Scientist: The target is an ABC transporter permease from Chryseobacterium, possibly just one domain of it, and the binder is a 94-residue minibinder.

Target sequence: MELKEDNIINIHHFLPHREPMLMADYILELTPENVITSFVITSDNIFVQNDQFVEAGLIEHSAQTSSSILGQSFFANPESNTKVIGFITNIKKIEIFGLPKVGDKIISKASLISQYENICNIFCETFLGEQLLIRTEISLFIQELKS

Starting binder: NPGDRVTPEELQEIERKAAQKILEILRESGLGRNREALSLAVILLDAAIHAAQFLVEKGFTAEEVERKIDRMIDRNKGAIENKNRSLKFSLEDL

A model of the two together, with the target as the first chain:
Amino acid sequence: MELKEDNIINIHHFLPHREPMLMADYILELTPENVITSFVITSDNIFVQNDQFVEAGLIEHSAQTSSSILGQSFFANPESNTKVIGFITNIKKIEIFGLPKVGDKIISKASLISQYENICNIFCETFLGEQLLIRTEISLFIQELKS
Amino acid sequence: NPGDRVTPEELQEIERKAAQKILEILRESGLGRNREALSLAVILLDAAIHAAQFLVEKGFTAEEVERKIDRMIDRNKGAIENKNRSLKFSLEDL
């Protein structure tokens, strides 16, 4: 697995989130069951307080990373008149070991654990270098919407 | 009304206000580090973002979208404050 900034896909193609709510920058790797993202903490980020990216921000970043696995259908067929939206239904087993600061680049790795009917369960871990910052499991409900 | 379409800047402001409102619930209740409250807040925030975009696509005005999103958040404030896992929202109820 190779992590390079220049091997980038802008994550906004995989998520409906936009500024100021976009909490991930790039997809560095993507498979049907796995995604790796990068994100740089900026001073104007809405989750930054006293130069620190707070717990809610890390969890939102984890959720956006996890949701981008589902965004592959968006990316492949953006003109479809059927939209697929993944609602977060649960965020559990949250373990936070540290918070990044302004200027830090965090790397998140999410893996599809299971999918049954319209529920996907995803495991996500976030790193600053080799330091684990957060791990959690995120459940998404997949809903199709007709235009 | 096609001439009253929500601009990208207006949608961004609606989303910013929604995020600030939810973060304020956590701050005012002292639950900014509570795992259950954080989970519910992030779930509600993400749902509010999806809802705002859905309402814009349905042609609602910026004022209507903001009002509906504020109501959605207000209806779920108690669940966050009490760390209740039962949030109440649906795109069809908006």

How does this design sit?

Colleague: Mainly through two helices. The first lies against target loop residues P20, M21 and F47. The second runs past the target's helical E55, A56, I59 and E60 and along its strand residues I85 to I91. Binder R33 forms a salt bridge with target E55, and binder F89 and L91 rest against target F87. These structures, and every effect on binding, are computed predictions rather than measurements.

Scientist: The first round makes four changes to the binder: Q12I, R33I, Q53K and E92N. What happens?

Colleague: Predicted binding is sharply reduced. I33 cannot keep the salt bridge to target E55, and K53 loses the hydrogen bond to the backbone of target P16. Position 12 still meets target P20, while 92 stays off the interface. The lost polar links are plausible causes, though neither is tested alone.

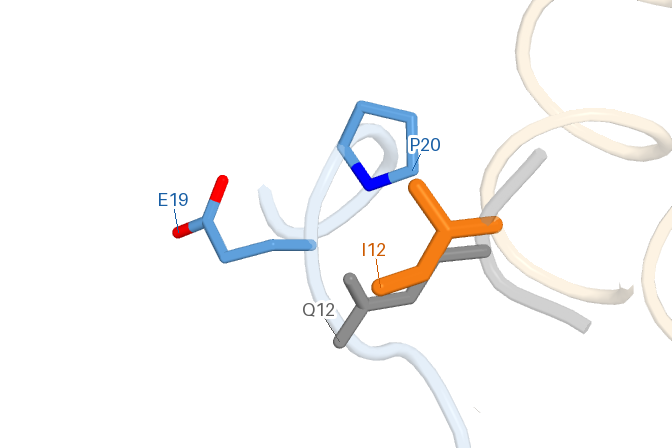
Q12I beside target E19 and P20, with the old side chain gray, the new one orange and target residues blue. Here and below, any dashes link polar atoms that lie close in one sampled model; the text counts only contacts that most of the models share.

Scientist: What about R85T with L91F?

Colleague: Predicted binding is essentially unchanged. T85 gives up arginine's hydrogen bond to target N90, and F91 leans on target F87 as leucine did. That hydrogen bond seems dispensable, unless the larger ring compensates. The starting design stays.

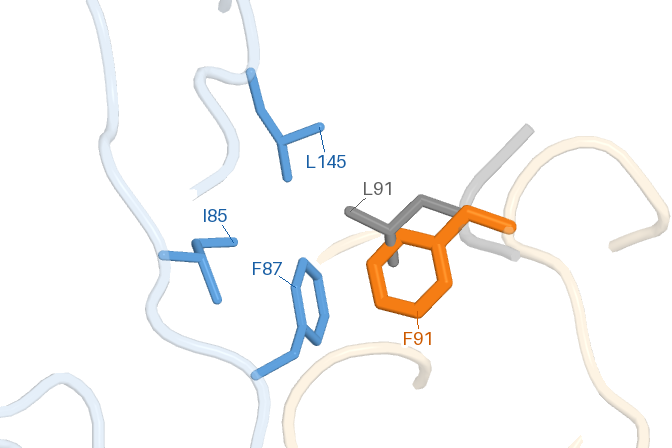
L91F near target I85, F87 and L145.

Scientist: And Q12V, E15D, V42W and R85H together?

Colleague: That underperforms badly in silico, and the binder has no reliable placement from which to read new contacts. V42 had nestled among target I59, E60 and I91, so I suspect tryptophan is too large there, but the other changes could contribute.

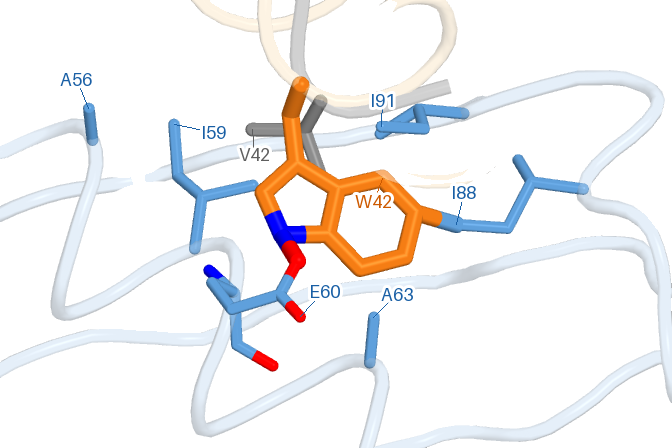
V42W among target A56, I59, E60, I88 and I91.

Scientist: Next come Q20L and F89L.

Colleague: The pair outperforms the start in silico and becomes the best design so far. Q20 had no lasting partner, whereas L20 reaches target I46, a natural hydrophobic match. L89 lets go of target F87. Binder D46 also trades its hydrogen bond to target H17 for one to the backbone of target I88, and leaves the like-charged target E60. Either shift or the new leucine contact could help.

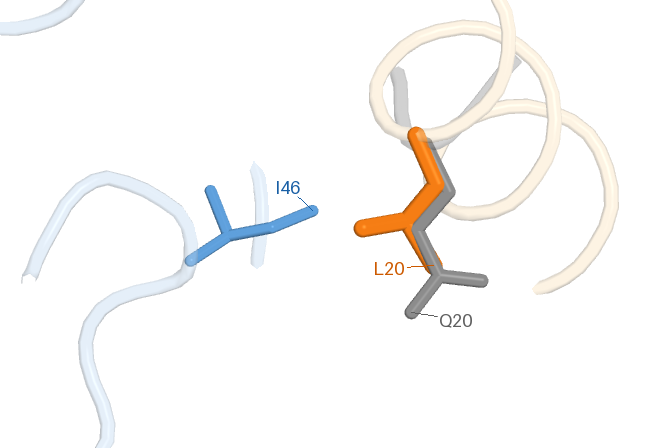
Q20L next to target I46.

Scientist: Building on that, what do D4N and S39A do?

Colleague: They leave predicted binding about level and are not kept. Position 4 is away from the target either way. Alanine at 39 still touches target I91 but lacks the hydroxyl that bonded to its backbone, so that bond appears optional.

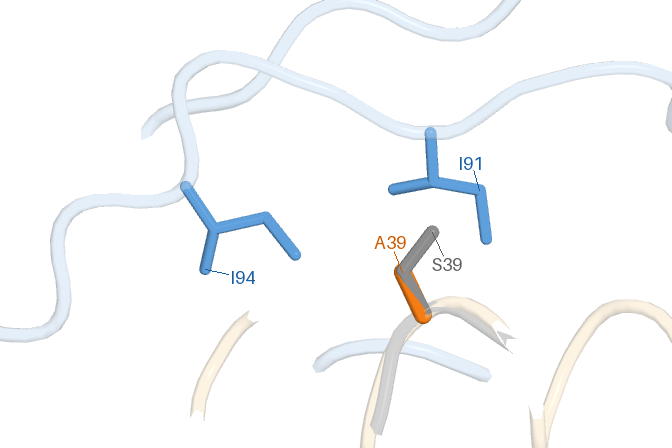
S39A beside target I91 and I94.

Scientist: How do R16V and L45Y fare?

Colleague: Predicted binding is greatly reduced. V16 and Y45 keep their predecessors' partners, target P20 and M21 respectively, but the surroundings rearrange. Binder R35 takes over the target E55 salt bridge from R33, I49 moves from target M21 to P16, and S39 loses its backbone bond. Perhaps the bulky tyrosine disturbs how the second helix sits.

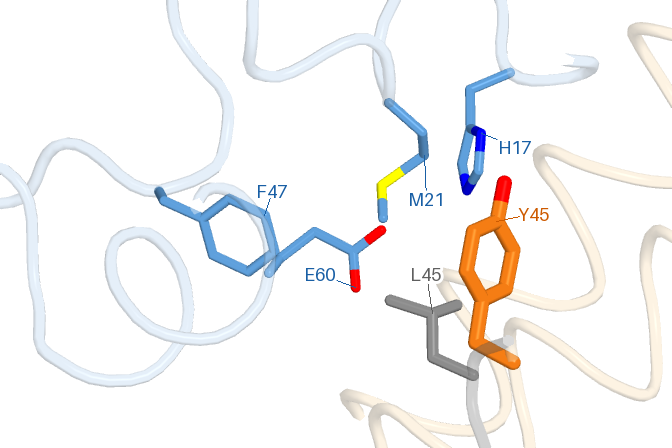
L45Y amid target H17, M21, F47 and E60.

Scientist: Now A19I, R35P, I49Y and H50F?

Colleague: Predicted binding is improved, making this the best design so far. A19 met only target M21, while I19 also reaches I46 and F47. Y49 keeps target M21, adds H17 and hydrogen-bonds to the R18 backbone. F50 exchanges target I85 for P16 and H17 while retaining F87. Meanwhile, P35 largely gives up target I94 and I96, and binder D46 and Q53 lose their backbone bonds. Fuller coverage of the target's loops probably outweighs those losses, but the four changes share the credit.

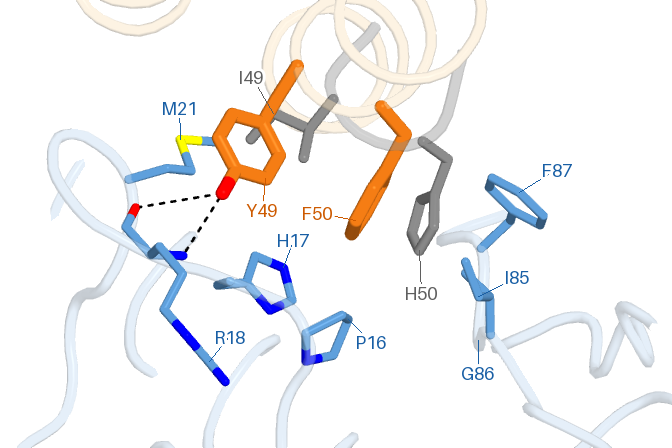
H50F and I49Y against target P16, H17, R18, M21 and F87.

Scientist: From there, what comes of I43V and F50M?

Colleague: In silico they perform about the same, and neither is carried forward. The shorter V43 holds target I91 but loses I88. M50 holds target F87 but loses P16 and H17. Both remain hydrophobic, which may be enough.

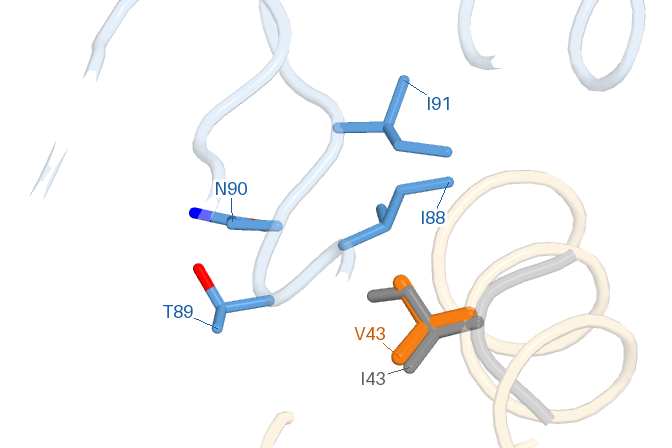
I43V along target I88, T89, N90 and I91.

Scientist: What about R16F and L45K?

Colleague: That pair underperforms by a wide margin in silico. F16 keeps target P20 but loses I46. K45 leaves target F47 for M21 and forms a salt bridge with E60. The binder shifts, and its I19 comes away from target I46 and F47. The new charge pair apparently cannot repay the lost hydrophobic packing.

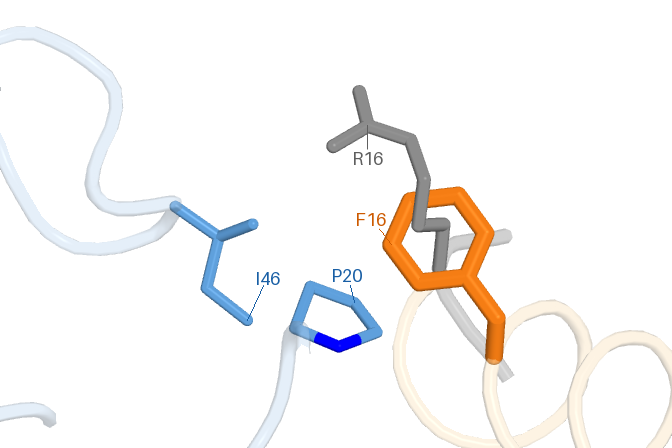
R16F near target P20 and I46.

Scientist: And L23Q with L38A?

Colleague: Predicted binding holds steady, so the best design so far stands. Q23 still lies against target F47 and adds hydrogen bonds to target Q49 and the I46 backbone. A38 only grazes target E55, A56 and I59, which leucine covered. A gain may offset a loss, or both may matter little.

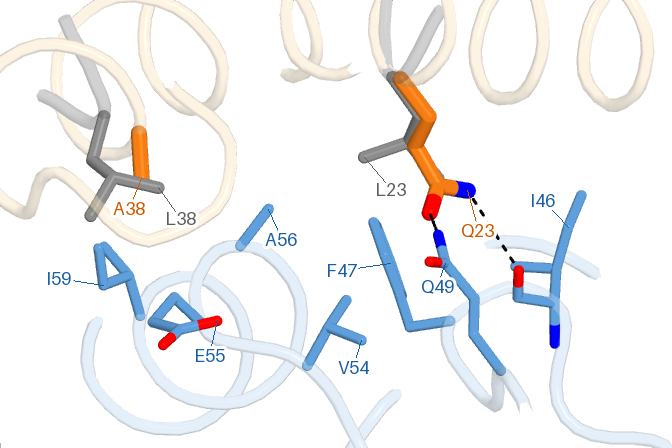
L23Q and L38A with target I46, F47, Q49, E55, A56 and I59.

Scientist: Another round combines E15T, R33W, L45Y and F50L.

Colleague: Predicted binding is heavily reduced. T15 stays on target P20, but W33 forfeits the E55 salt bridge and L50 loses target H17. Y45 actually touches more than leucine did, adding target M21, A56 and E60 to F47 and bonding to the A56 backbone. Extra contacts need not mean a better fit, though the lost salt bridge could also be responsible.

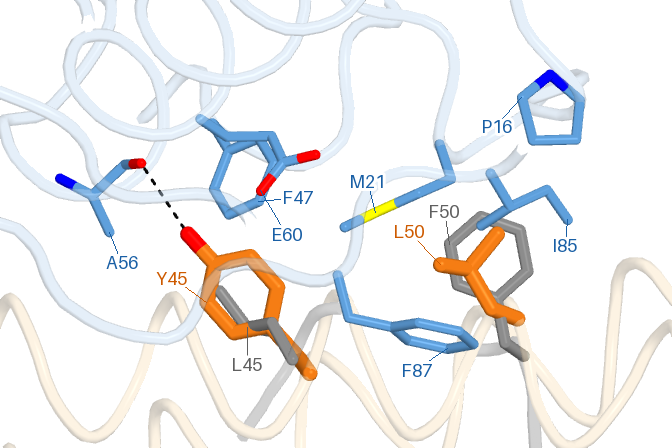
L45Y and F50L near target P16, M21, F47, A56, E60 and F87.

Scientist: What do Q12L and R16V give?

Colleague: No real change in predicted binding, and they are set aside. Both positions keep target P20, and V16 keeps target I46, so they seem to need nonpolar contact more than a polar tip. This also points toward L45Y in the earlier pairing with R16V, although the surrounding design differed then.

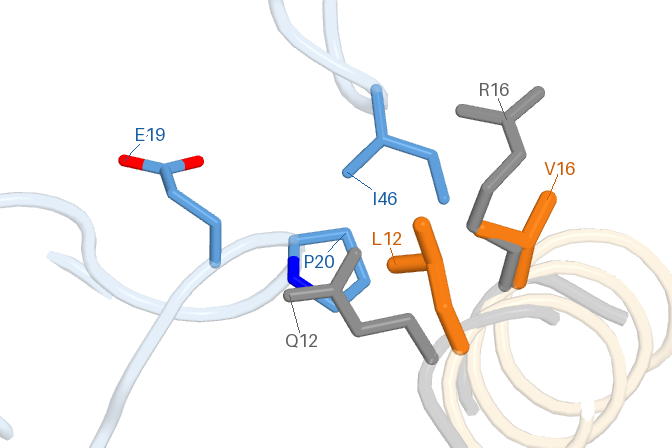
R16V and Q12L beside target E19, P20 and I46.

Scientist: How about R16M, L20W, L23T and F50Q?

Colleague: In silico, that set underperforms severely. M16 preserves arginine's contacts, but W20 leaves target I46 and T23 hardly reaches target F47. Q50 swaps the ring's contacts with target P16, H17 and F87 for a hydrogen bond to the G86 backbone. Thinning both hydrophobic patches at once is the likely cost.

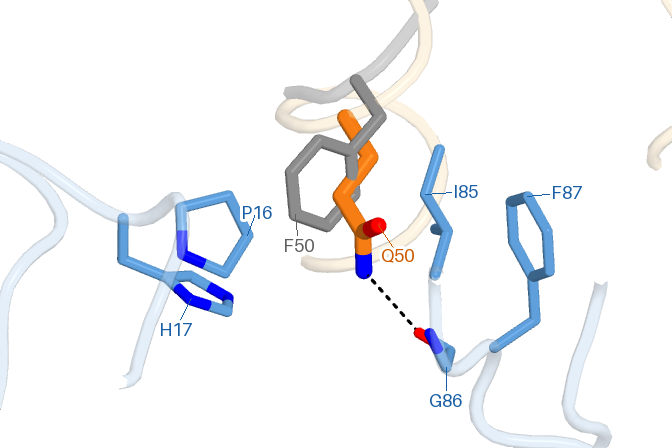
F50Q near target P16, H17, I85, G86 and F87.

Scientist: And L23F with L45Y?

Colleague: Predicted binding is reduced, though less steeply. Both rings keep target F47, with F23 adding target V54 and Y45 adding target M21. Those contacts do not explain the decline. Crowding around target F47 is one possibility.

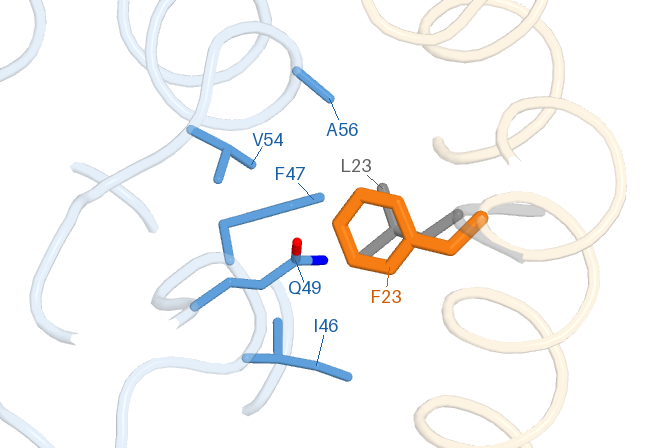
L23F among target I46, F47, Q49, V54 and A56.

Scientist: What if L23F comes with L26E instead?

Colleague: It also underperforms the best design so far in silico. F23 now leaves target F47 for Q49 and V54, and E26 loses leucine's faint contact with target A56. Both declines share phenylalanine at 23, suggesting a poor fit, but it never appears alone.

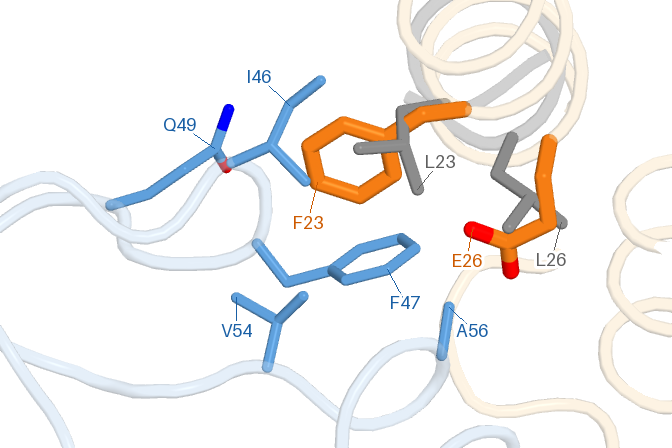
L23F and L26E near target F47, Q49, V54 and A56.

Scientist: What happens with E15K, I19M, D46A and F50S?

Colleague: Predicted binding is drastically reduced, and the binder's position is too uncertain to assign contacts. Beforehand, E15 touched target P20, I19 spanned target M21, I46 and F47, and F50 covered target P16, H17 and F87. D46 lay against target I88, bonded once more to H17. Disturbing so many supports together may be too much.

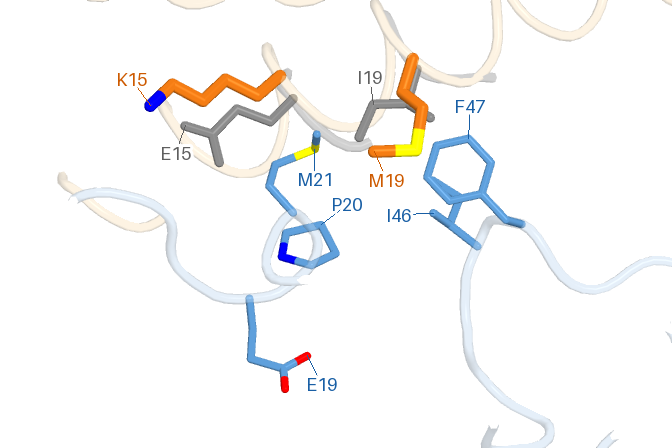
I19M and E15K beside target E19, P20, M21, I46 and F47.

Scientist: And S39I with Y49T?

Colleague: Predicted binding is much the same, so neither is adopted. I39 loses the bond to the target I91 backbone but touches I91 and I94. T49 keeps target M21 while losing H17 and the R18 backbone bond. Either tyrosine's extra contacts are dispensable or isoleucine makes up for them.

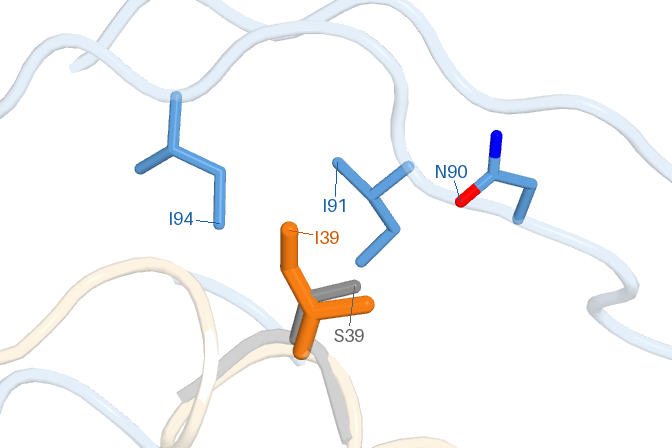
S39I along target N90, I91 and I94.

Scientist: Which design comes out best overall?

Colleague: The one carrying Q20L and F89L plus A19I, R35P, I49Y and H50F. It outperforms the start in silico, and its interface is predicted with confidence.

Final binder: NPGDRVTPEELQEIERKAILKILEILRESGLGRNPEALSLAVILLDAAYFAAQFLVEKGFTAEEVERKIDRMIDRNKGAIENKNRSLKLSLEDL

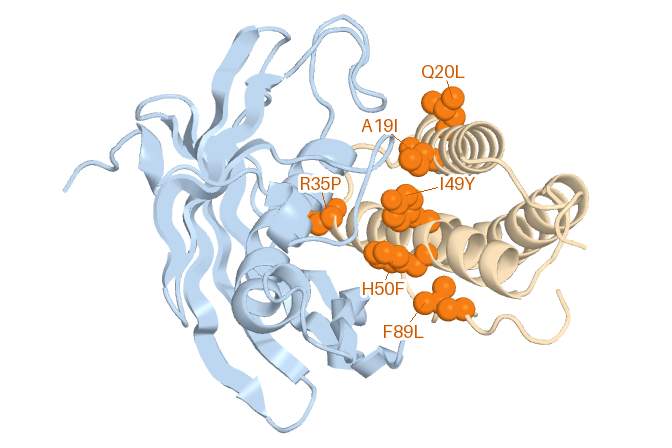
The whole final complex, with the target pale blue, the binder pale orange and side chains that differ from the start as orange spheres.

Scientist: So what does this target want from a binder?

Colleague: The predictions favor well-fitted hydrophobic side chains across three areas. At target M21, I46 and F47, they favor aliphatic residues such as binder I19, L20 and L45, with leucine or glutamine at 23. At target P16, H17 and F87, they favor phenylalanine at 50, with methionine tolerated and tyrosine or possibly something smaller at 49. Toward target I59, I88 and I91, compact residues at 42 and 43 suit the modelled fit. Binder R33, paired with target E55, and D46, bonded to target H17, look worth retaining. Positions 12, 16, 38 and 39 allow some variety.

The predictions disfavor designs with tyrosine or lysine at 45, phenylalanine at 23, tryptophan at 20 or 42, a polar residue at 50, or a hydrophobic replacement for R33. Each of those comes alongside other changes, so the individual warnings are inferences. Overall, the predictions favor filling the target's nonpolar patches without crowding them.